An arginine sits between a tryptophan and an aspartate on a loop of the target, a bacterial protein with a sulfatase-modifying factor enzyme-like domain. An 86-residue helical minibinder is modelled against the surface around it. Every structure and outcome here comes from computation, and no affinity has been measured.

Target sequence: MGQRLRLIPPGTFQMGSRDGVGEDDERPQHAVTLTRALWVCVHPVTQGQWQSVMKTTPWQGKSYVKSGSDVAATYVNWSDATEYCRVLSEREGRRYRLLTEAEWEYACRAGTTTQWSFGDDESGLQEYAWYDKNSPAHAESVGKKRANAFGLYDMHGNVWEWCSDWYGSYGKSAVVDPAGPSSGSSRVVRGGCWRDGPYDVRSGYRYGCGPGFRHNLFGFRVCSDS

Starting binder: MSEKELDEKFEKVFEDVLEEFLKEREKYYEEVDDEEFRKLVKEEFEKKIKEYGINPKDVNENKLKRRERDVEIKVLKKIQKEVEAE

Structure prediction before any mutation:
Amino acid sequence: MGQRLRLIPPGTFQMGSRDGVGEDDERPQHAVTLTRALWVCVHPVTQGQWQSVMKTTPWQGKSYVKSGSDVAATYVNWSDATEYCRVLSEREGRRYRLLTEAEWEYACRAGTTTQWSFGDDESGLQEYAWYDKNSPAHAESVGKKRANAFGLYDMHGNVWEWCSDWYGSYGKSAVVDPAGPSSGSSRVVRGGCWRDGPYDVRSGYRYGCGPGFRHNLFGFRVCSDS
Amino acid sequence: MSEKELDEKFEKVFEDVLEEFLKEREKYYEEVDDEEFRKLVKEEFEKKIKEYGINPKDVNENKLKRRERDVEIKVLKKIQKEVEAE
């Protein structure tokens, strides 16, 4: 199974949330410039893709896991995801990696400043996301909900997605191609998952998790430099 | 209550919840499904915040849910680490 990629244009966006919106760690809102176009996979890595590349099935036999080649792969930690990118890169002769947190939020927002990529009306989540109000208690088949304006699926819900960054506080200054702190104890996960409510699947919501932790909540998607 | 004082209380809540679950860590690692585990953590979390004088109605609902998730994830991580070390 090959990676389905969409080219995302370079641009500047407001990262994070303005005062009075979201959690403290979503602030300060600040300008981020991404200077290069980026090929982004249109959905999270699937069980079929993982198995084809890594020849393992870490989710198999675990509770709250739906089996299926098109279901988002879970029970993969940050190091597993990074190794997937390394192996896939060797296999295809093309550099794959995790998105940075800034790249992830830029891709998710797809030009919007609203709480979700489709606006501020949470009722839209029924069309865009697998989340607590519509999930049968597991990660779901990818790409079954509506794509955002960049053509990306499951940016809201389904699985938390590992990003390359260490989790850390935002600064207030505009930045160019940020990659996060140089060290830390947790890696960034974004987007929320199938068991989370509307608040946790917002474009600006962020979470830090130990890079060695595996669970039915966490998966990832890949990108490739243009 | 100051944000610092509230944070300190949540750390104590985490420690107490963790201690309760580590007593039977093999059970929670092997036998209890994730939904049941989440419900048990929620019950213990709610008990402990009350014991430390945290009234849920005085804390932002989303902040409280995030703290509860933090406790769940950290407890699972500690159980995973301890069982794997044996």

Each step edits the working design, the best binder so far, and is compared with it. Edited positions always belong to the binder.

Step 1. What does R69->I/Q80->K do in helix 3?

Result: Computed binding goes down sharply. R69 forms salt bridges with target D196 and D200 and touches target Y205 and Y207, while Q80 hydrogen-bonds to the backbone of target R214. The variant cannot be placed reliably. Isoleucine cannot pair with acids, a likely cost, but either edit could be responsible.

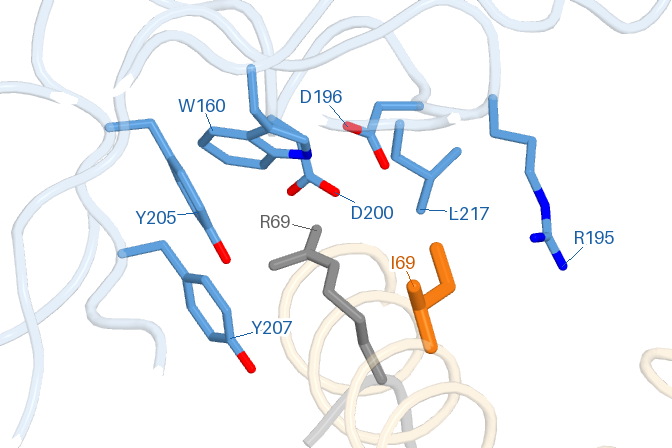
R69->I near target D196, D200, Y205 and Y207, with the old side chain gray, the new one orange and target residues blue. Each close-up shows one of several predicted models, with close polar atoms joined by dashes; the discussion ignores those that don't recur across predictions.

Step 2. How does E72->D, in helix 3, fare?

Result: The binder is far less likely to bind, by the model. E72 makes a salt bridge with the target's loop arginine, R195. Aspartate keeps the charge yet gives no dependable pose, suggesting that reach matters too.

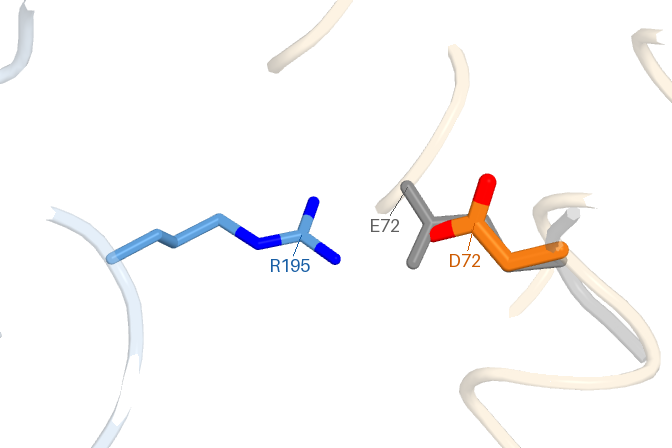
E72->D beside target R195.

Step 3. What follows from D34->S in helix 2?

Result: Computed binding hardly moves. D34 rests against target Y64 and hydrogen-bonds to target N216, whereas serine only grazes Y64. Those contacts seem dispensable, and the working design keeps D34.

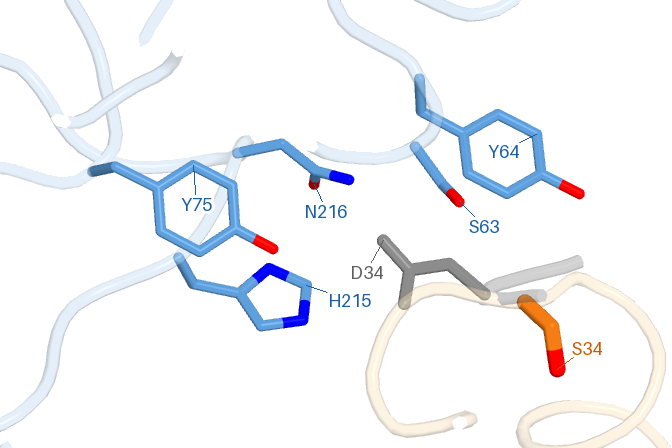
D34->S near target Y64 and N216.

Step 4. What happens with the charge reversal E72->R?

Result: The edit is computed to be unfavorable. A positive group replaces the partner of target R195, probably repelling it, and the pose becomes uncertain. The contacts do not explain why this costs less than aspartate.

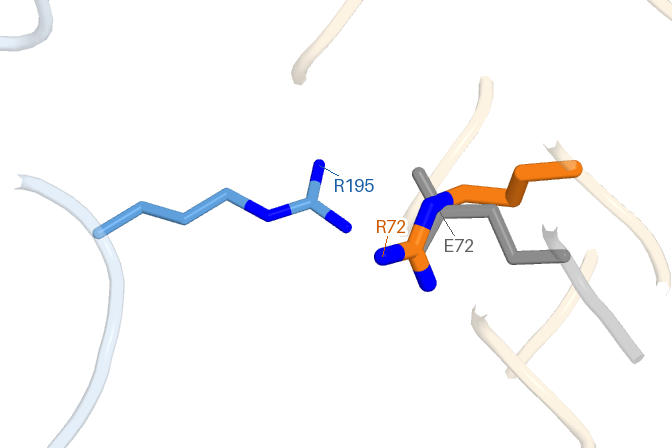
E72->R beside target R195, with the variant laid onto the earlier pose.

Step 5. What about E72->S/I73->V, neighbors in helix 3?

Result: Computed binding falls a long way, and no reliable pose emerges. Serine cannot form the salt bridge to target R195, and valine offers less surface where I73 meets target F213. Their separate effects are unknown.

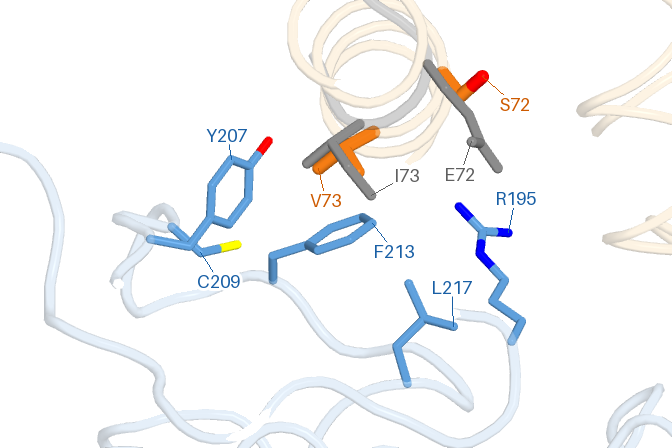
E72->S/I73->V near target R195 and F213, with the variant laid onto the earlier pose.

Step 6. How does R38->I, in helix 2, compare?

Result: By the model, binding is less likely. R38 lies against target R195 despite their like charges, while isoleucine only brushes R195 and target H215. Binder E35 gains a salt bridge to R195, but D34 loses target Y64 and N216. Removing the positive charge is apparently not enough.

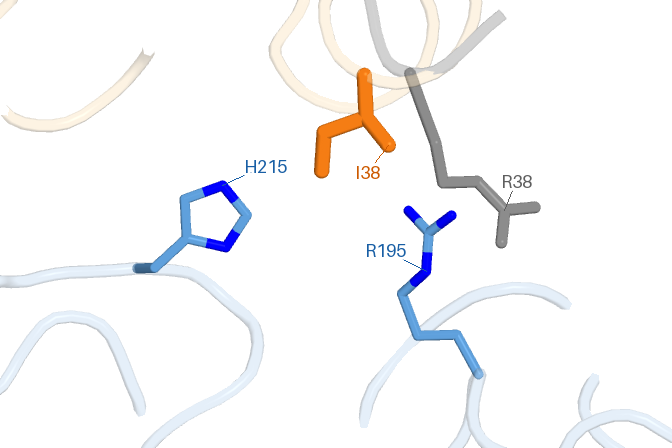
R38->I near target R195 and H215.

Step 7. What is the effect of R66->M in helix 3?

Result: It is computed to be strongly unfavorable. R66 pairs with target D25, hydrogen-bonds to the backbone of target R206 and lies against target E23 and Y205. Methionine is long but has no charge or side-chain hydrogen-bond donor, which may be why the model cannot settle on a pose.

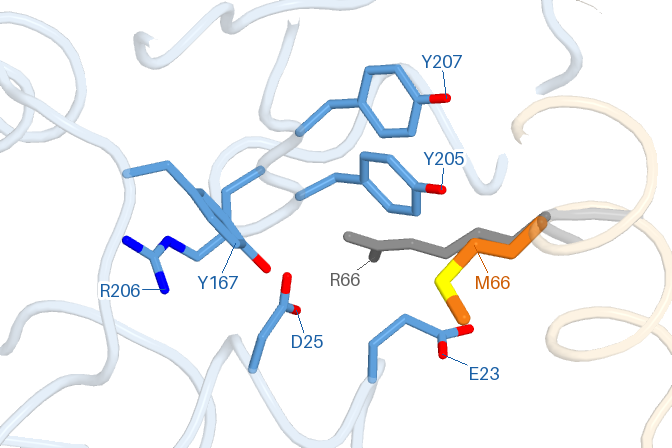
R66->M near target E23, D25, Y205 and R206, with the variant laid onto the earlier pose.

Step 8. Where does E72->Q lead?

Result: Computed binding drops steeply, leaving no trustworthy pose. Glutamine has glutamate's length but cannot form a salt bridge with target R195. Together with step 2, this suggests that both charge and length are needed.

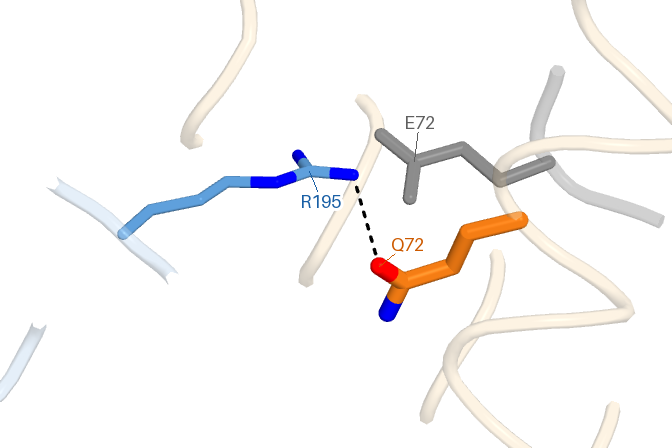
E72->Q beside target R195.

Step 9. What does K77->L do in helix 3?

Result: Computed binding goes up sharply. Lysine touches target F213, and leucine keeps that contact while adding target G210. A nonpolar side chain plausibly suits an aromatic ring and the exposed backbone of a glycine better than a charged one. L77 joins the working design.

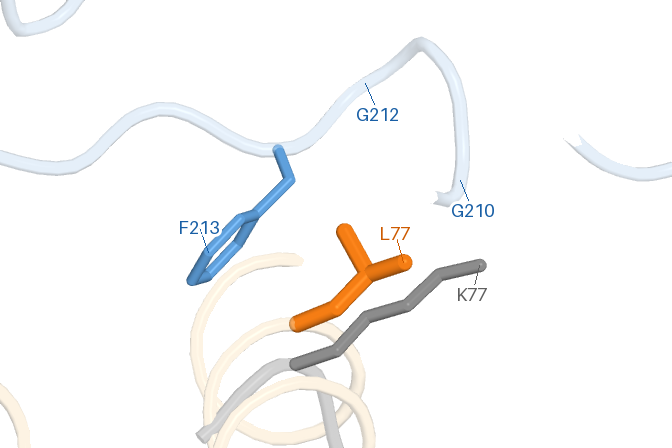
K77->L near target G210, G212 and F213.

Step 10. How does D34->V/L77->I fare?

Result: The pair is computed to be very unfavorable. In the working design D34 touches target Y64, Y75, H215 and N216, and valine retains only H215. Isoleucine keeps target F213 but loses G210, and binder Q80 lets go of target F213 and R214. Branching near the backbone may fit poorly, though neither edit is tested alone.

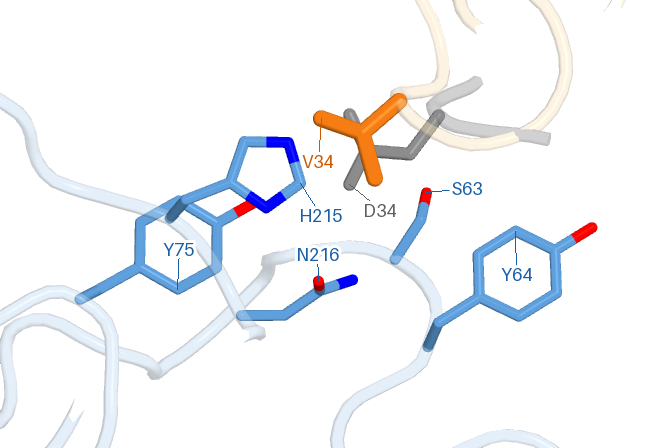
D34->V near target Y64, Y75, H215 and N216.

Step 11. What happens with E72->A?

Result: The model finds the binder much less likely to bind. Alanine makes no lasting target contact. Binder E35 takes up a salt bridge with target R195, while D34 loses target Y64 and N216. A bridge from helix 2 does not appear to replace the one from E72.

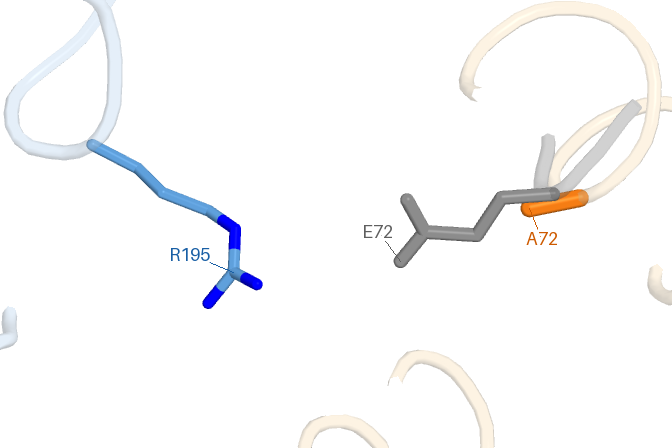
E72->A beside target R195.

Step 12. What follows from D70->F in helix 3?

Result: Computed binding goes down by a wide margin. D70 hydrogen-bonds to target Y207. Phenylalanine's ring cannot replace that bond and may be too bulky, but the pose is too uncertain to tell.

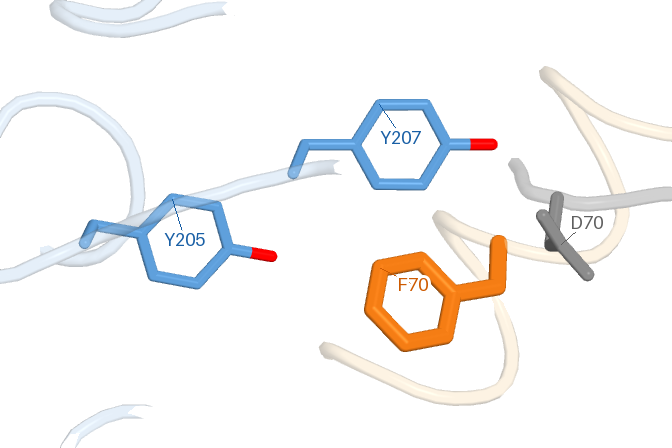
D70->F near target Y205 and Y207.

Step 13. What about V17->I/R38->E, in helices 1 and 2?

Result: The pair is computed to be favorable. Position 17 has no steady target contact before or after. E38 still lies against target R195, now with opposite charge, though without a salt bridge. Binder E35 gains R195 and target W194, D33 gains target S63, and D34 loses target Y64 and N216. Charge complementarity is a plausible reason, but neither edit is isolated. Both enter the working design.

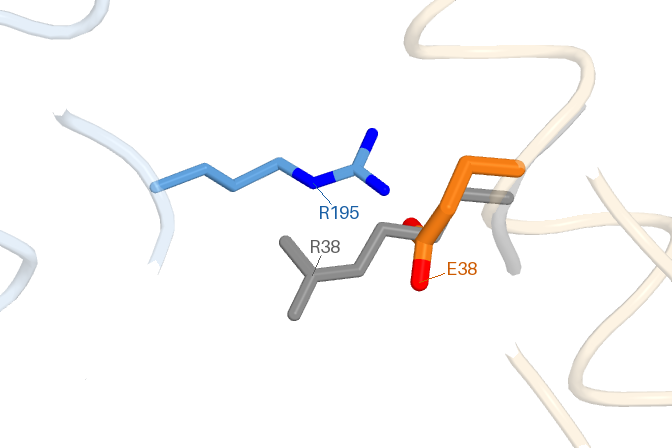
R38->E beside target R195.

Step 14. How does D33->G/E35->G, at the start of helix 2, compare?

Result: Computed binding goes down. D33, in the preceding loop, rests on target S63 and Y64, while E35 engages target Y64, W194, R195 and N216. The glycines keep only faint contact, although binder E38 now bridges to R195. Lost side chains or added flexibility at either position could explain the drop.

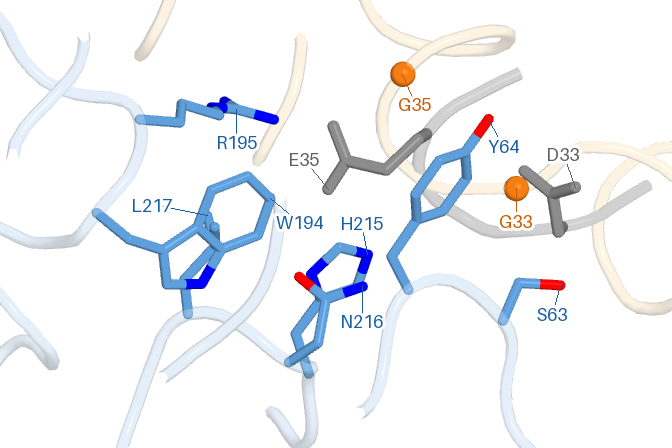
D33->G/E35->G near target S63, Y64, W194, R195 and N216.

Step 15. What does D33->N do?

Result: Binding becomes less likely, by the model. Asparagine loses target Y64 and only skims target S63. Binder D34 regains target Y64 and N216, but E35 loses target W194 and its salt bridge to R195. Aspartate may help position the start of helix 2.

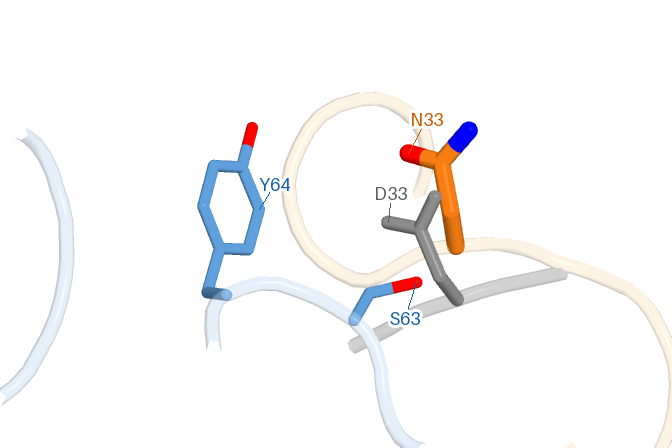
D33->N near target S63 and Y64.

Step 16. Where does D33->Y lead?

Result: Computed binding falls heavily. Tyrosine trades aspartate's packing on target S63 and Y64 for a backbone hydrogen bond to S63 and contact with target Y75 and H215. Binder D34 loses its hold on those last two, and E35 leaves target W194. The ring seems to displace its neighbors, though contacts alone do not explain so large a loss.

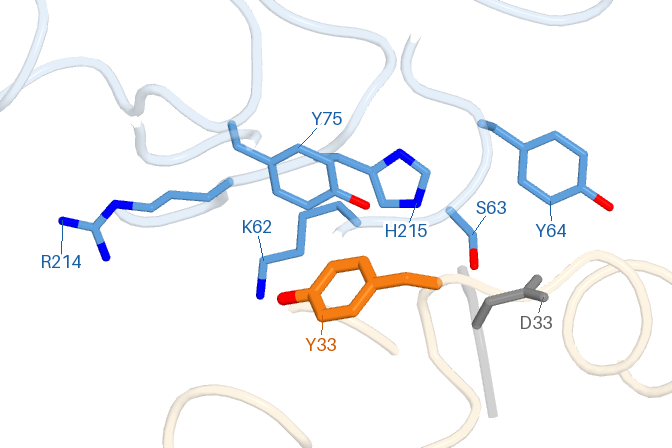
D33->Y near target S63, Y64, Y75 and H215.

Step 17. What is the effect of I73->F in helix 3?

Result: The binder is more likely to bind, by the model. Isoleucine by now touches target Y207, F213 and F218, and phenylalanine keeps these and reaches target L217. The larger ring probably fills this hydrophobic pocket more fully. F73 is carried forward.

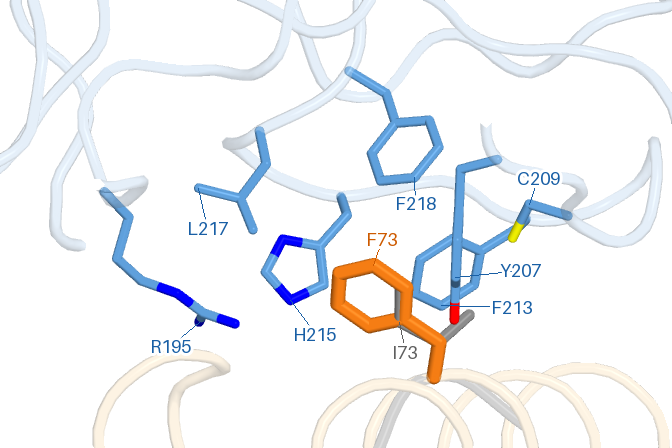
I73->F among target Y207, F213, L217 and F218.

Step 18. How does D70->L fare?

Result: This edit is computed to be unfavorable. Leucine keeps the backbone hydrogen bond with target Y207 but loses aspartate's side-chain bond and packing there, and binder R66 no longer rests on target Y205. As with phenylalanine, a nonpolar group seems a poor substitute.

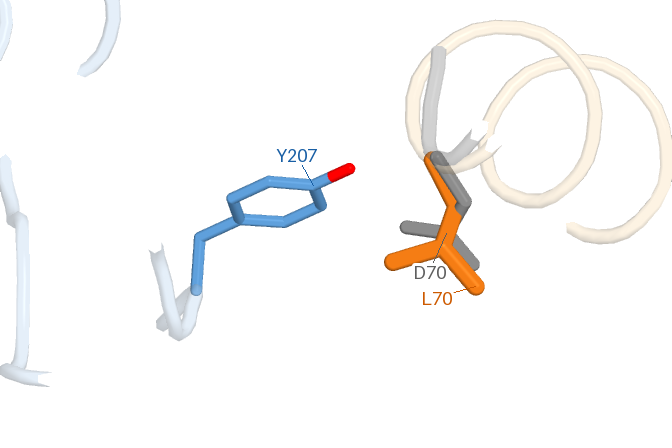
D70->L beside target Y207.

The best design is that of step 17, carrying V17->I/R38->E/I73->F/K77->L. Its modelled interface is confident, and its computed binding is far above that of the start.

Final binder: MSEKELDEKFEKVFEDILEEFLKEREKYYEEVDDEEFEKLVKEEFEKKIKEYGINPKDVNENKLKRRERDVEFKVLLKIQKEVEAE

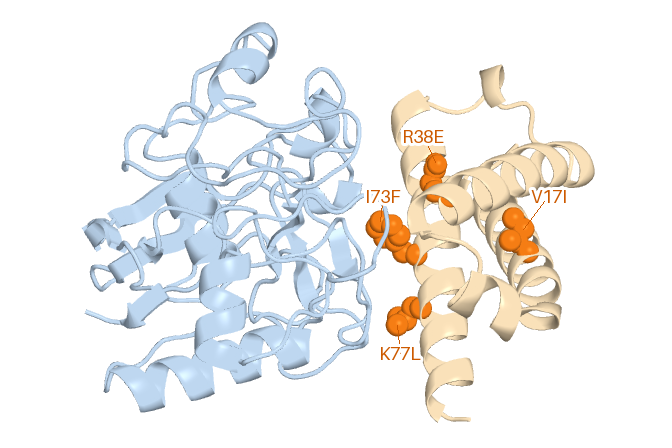
The whole final complex, with the target pale blue, the binder pale orange and side chains that differ from the start as orange spheres.

The predictions favor a binder whose helix 3 sets charged and polar groups beside a hydrophobic patch. They call for glutamate at 72 facing target R195, arginine at 66 for target D25, and aspartate at 70 for target Y207. Arginine at 69, paired with target D196 and D200, and glutamine at 80 look worth keeping, though they were only changed together. Around target F213, the model prefers phenylalanine at 73 and leucine at 77.

Around the start of helix 2, the predictions favor aspartate at 33 and, less certainly, glutamates at 35 and 38 near target R195, while position 34 tolerates serine. They argue against shortening, neutralizing or reversing E72, against nonpolar replacements at 38, 66 and 70, and against asparagine or tyrosine at 33.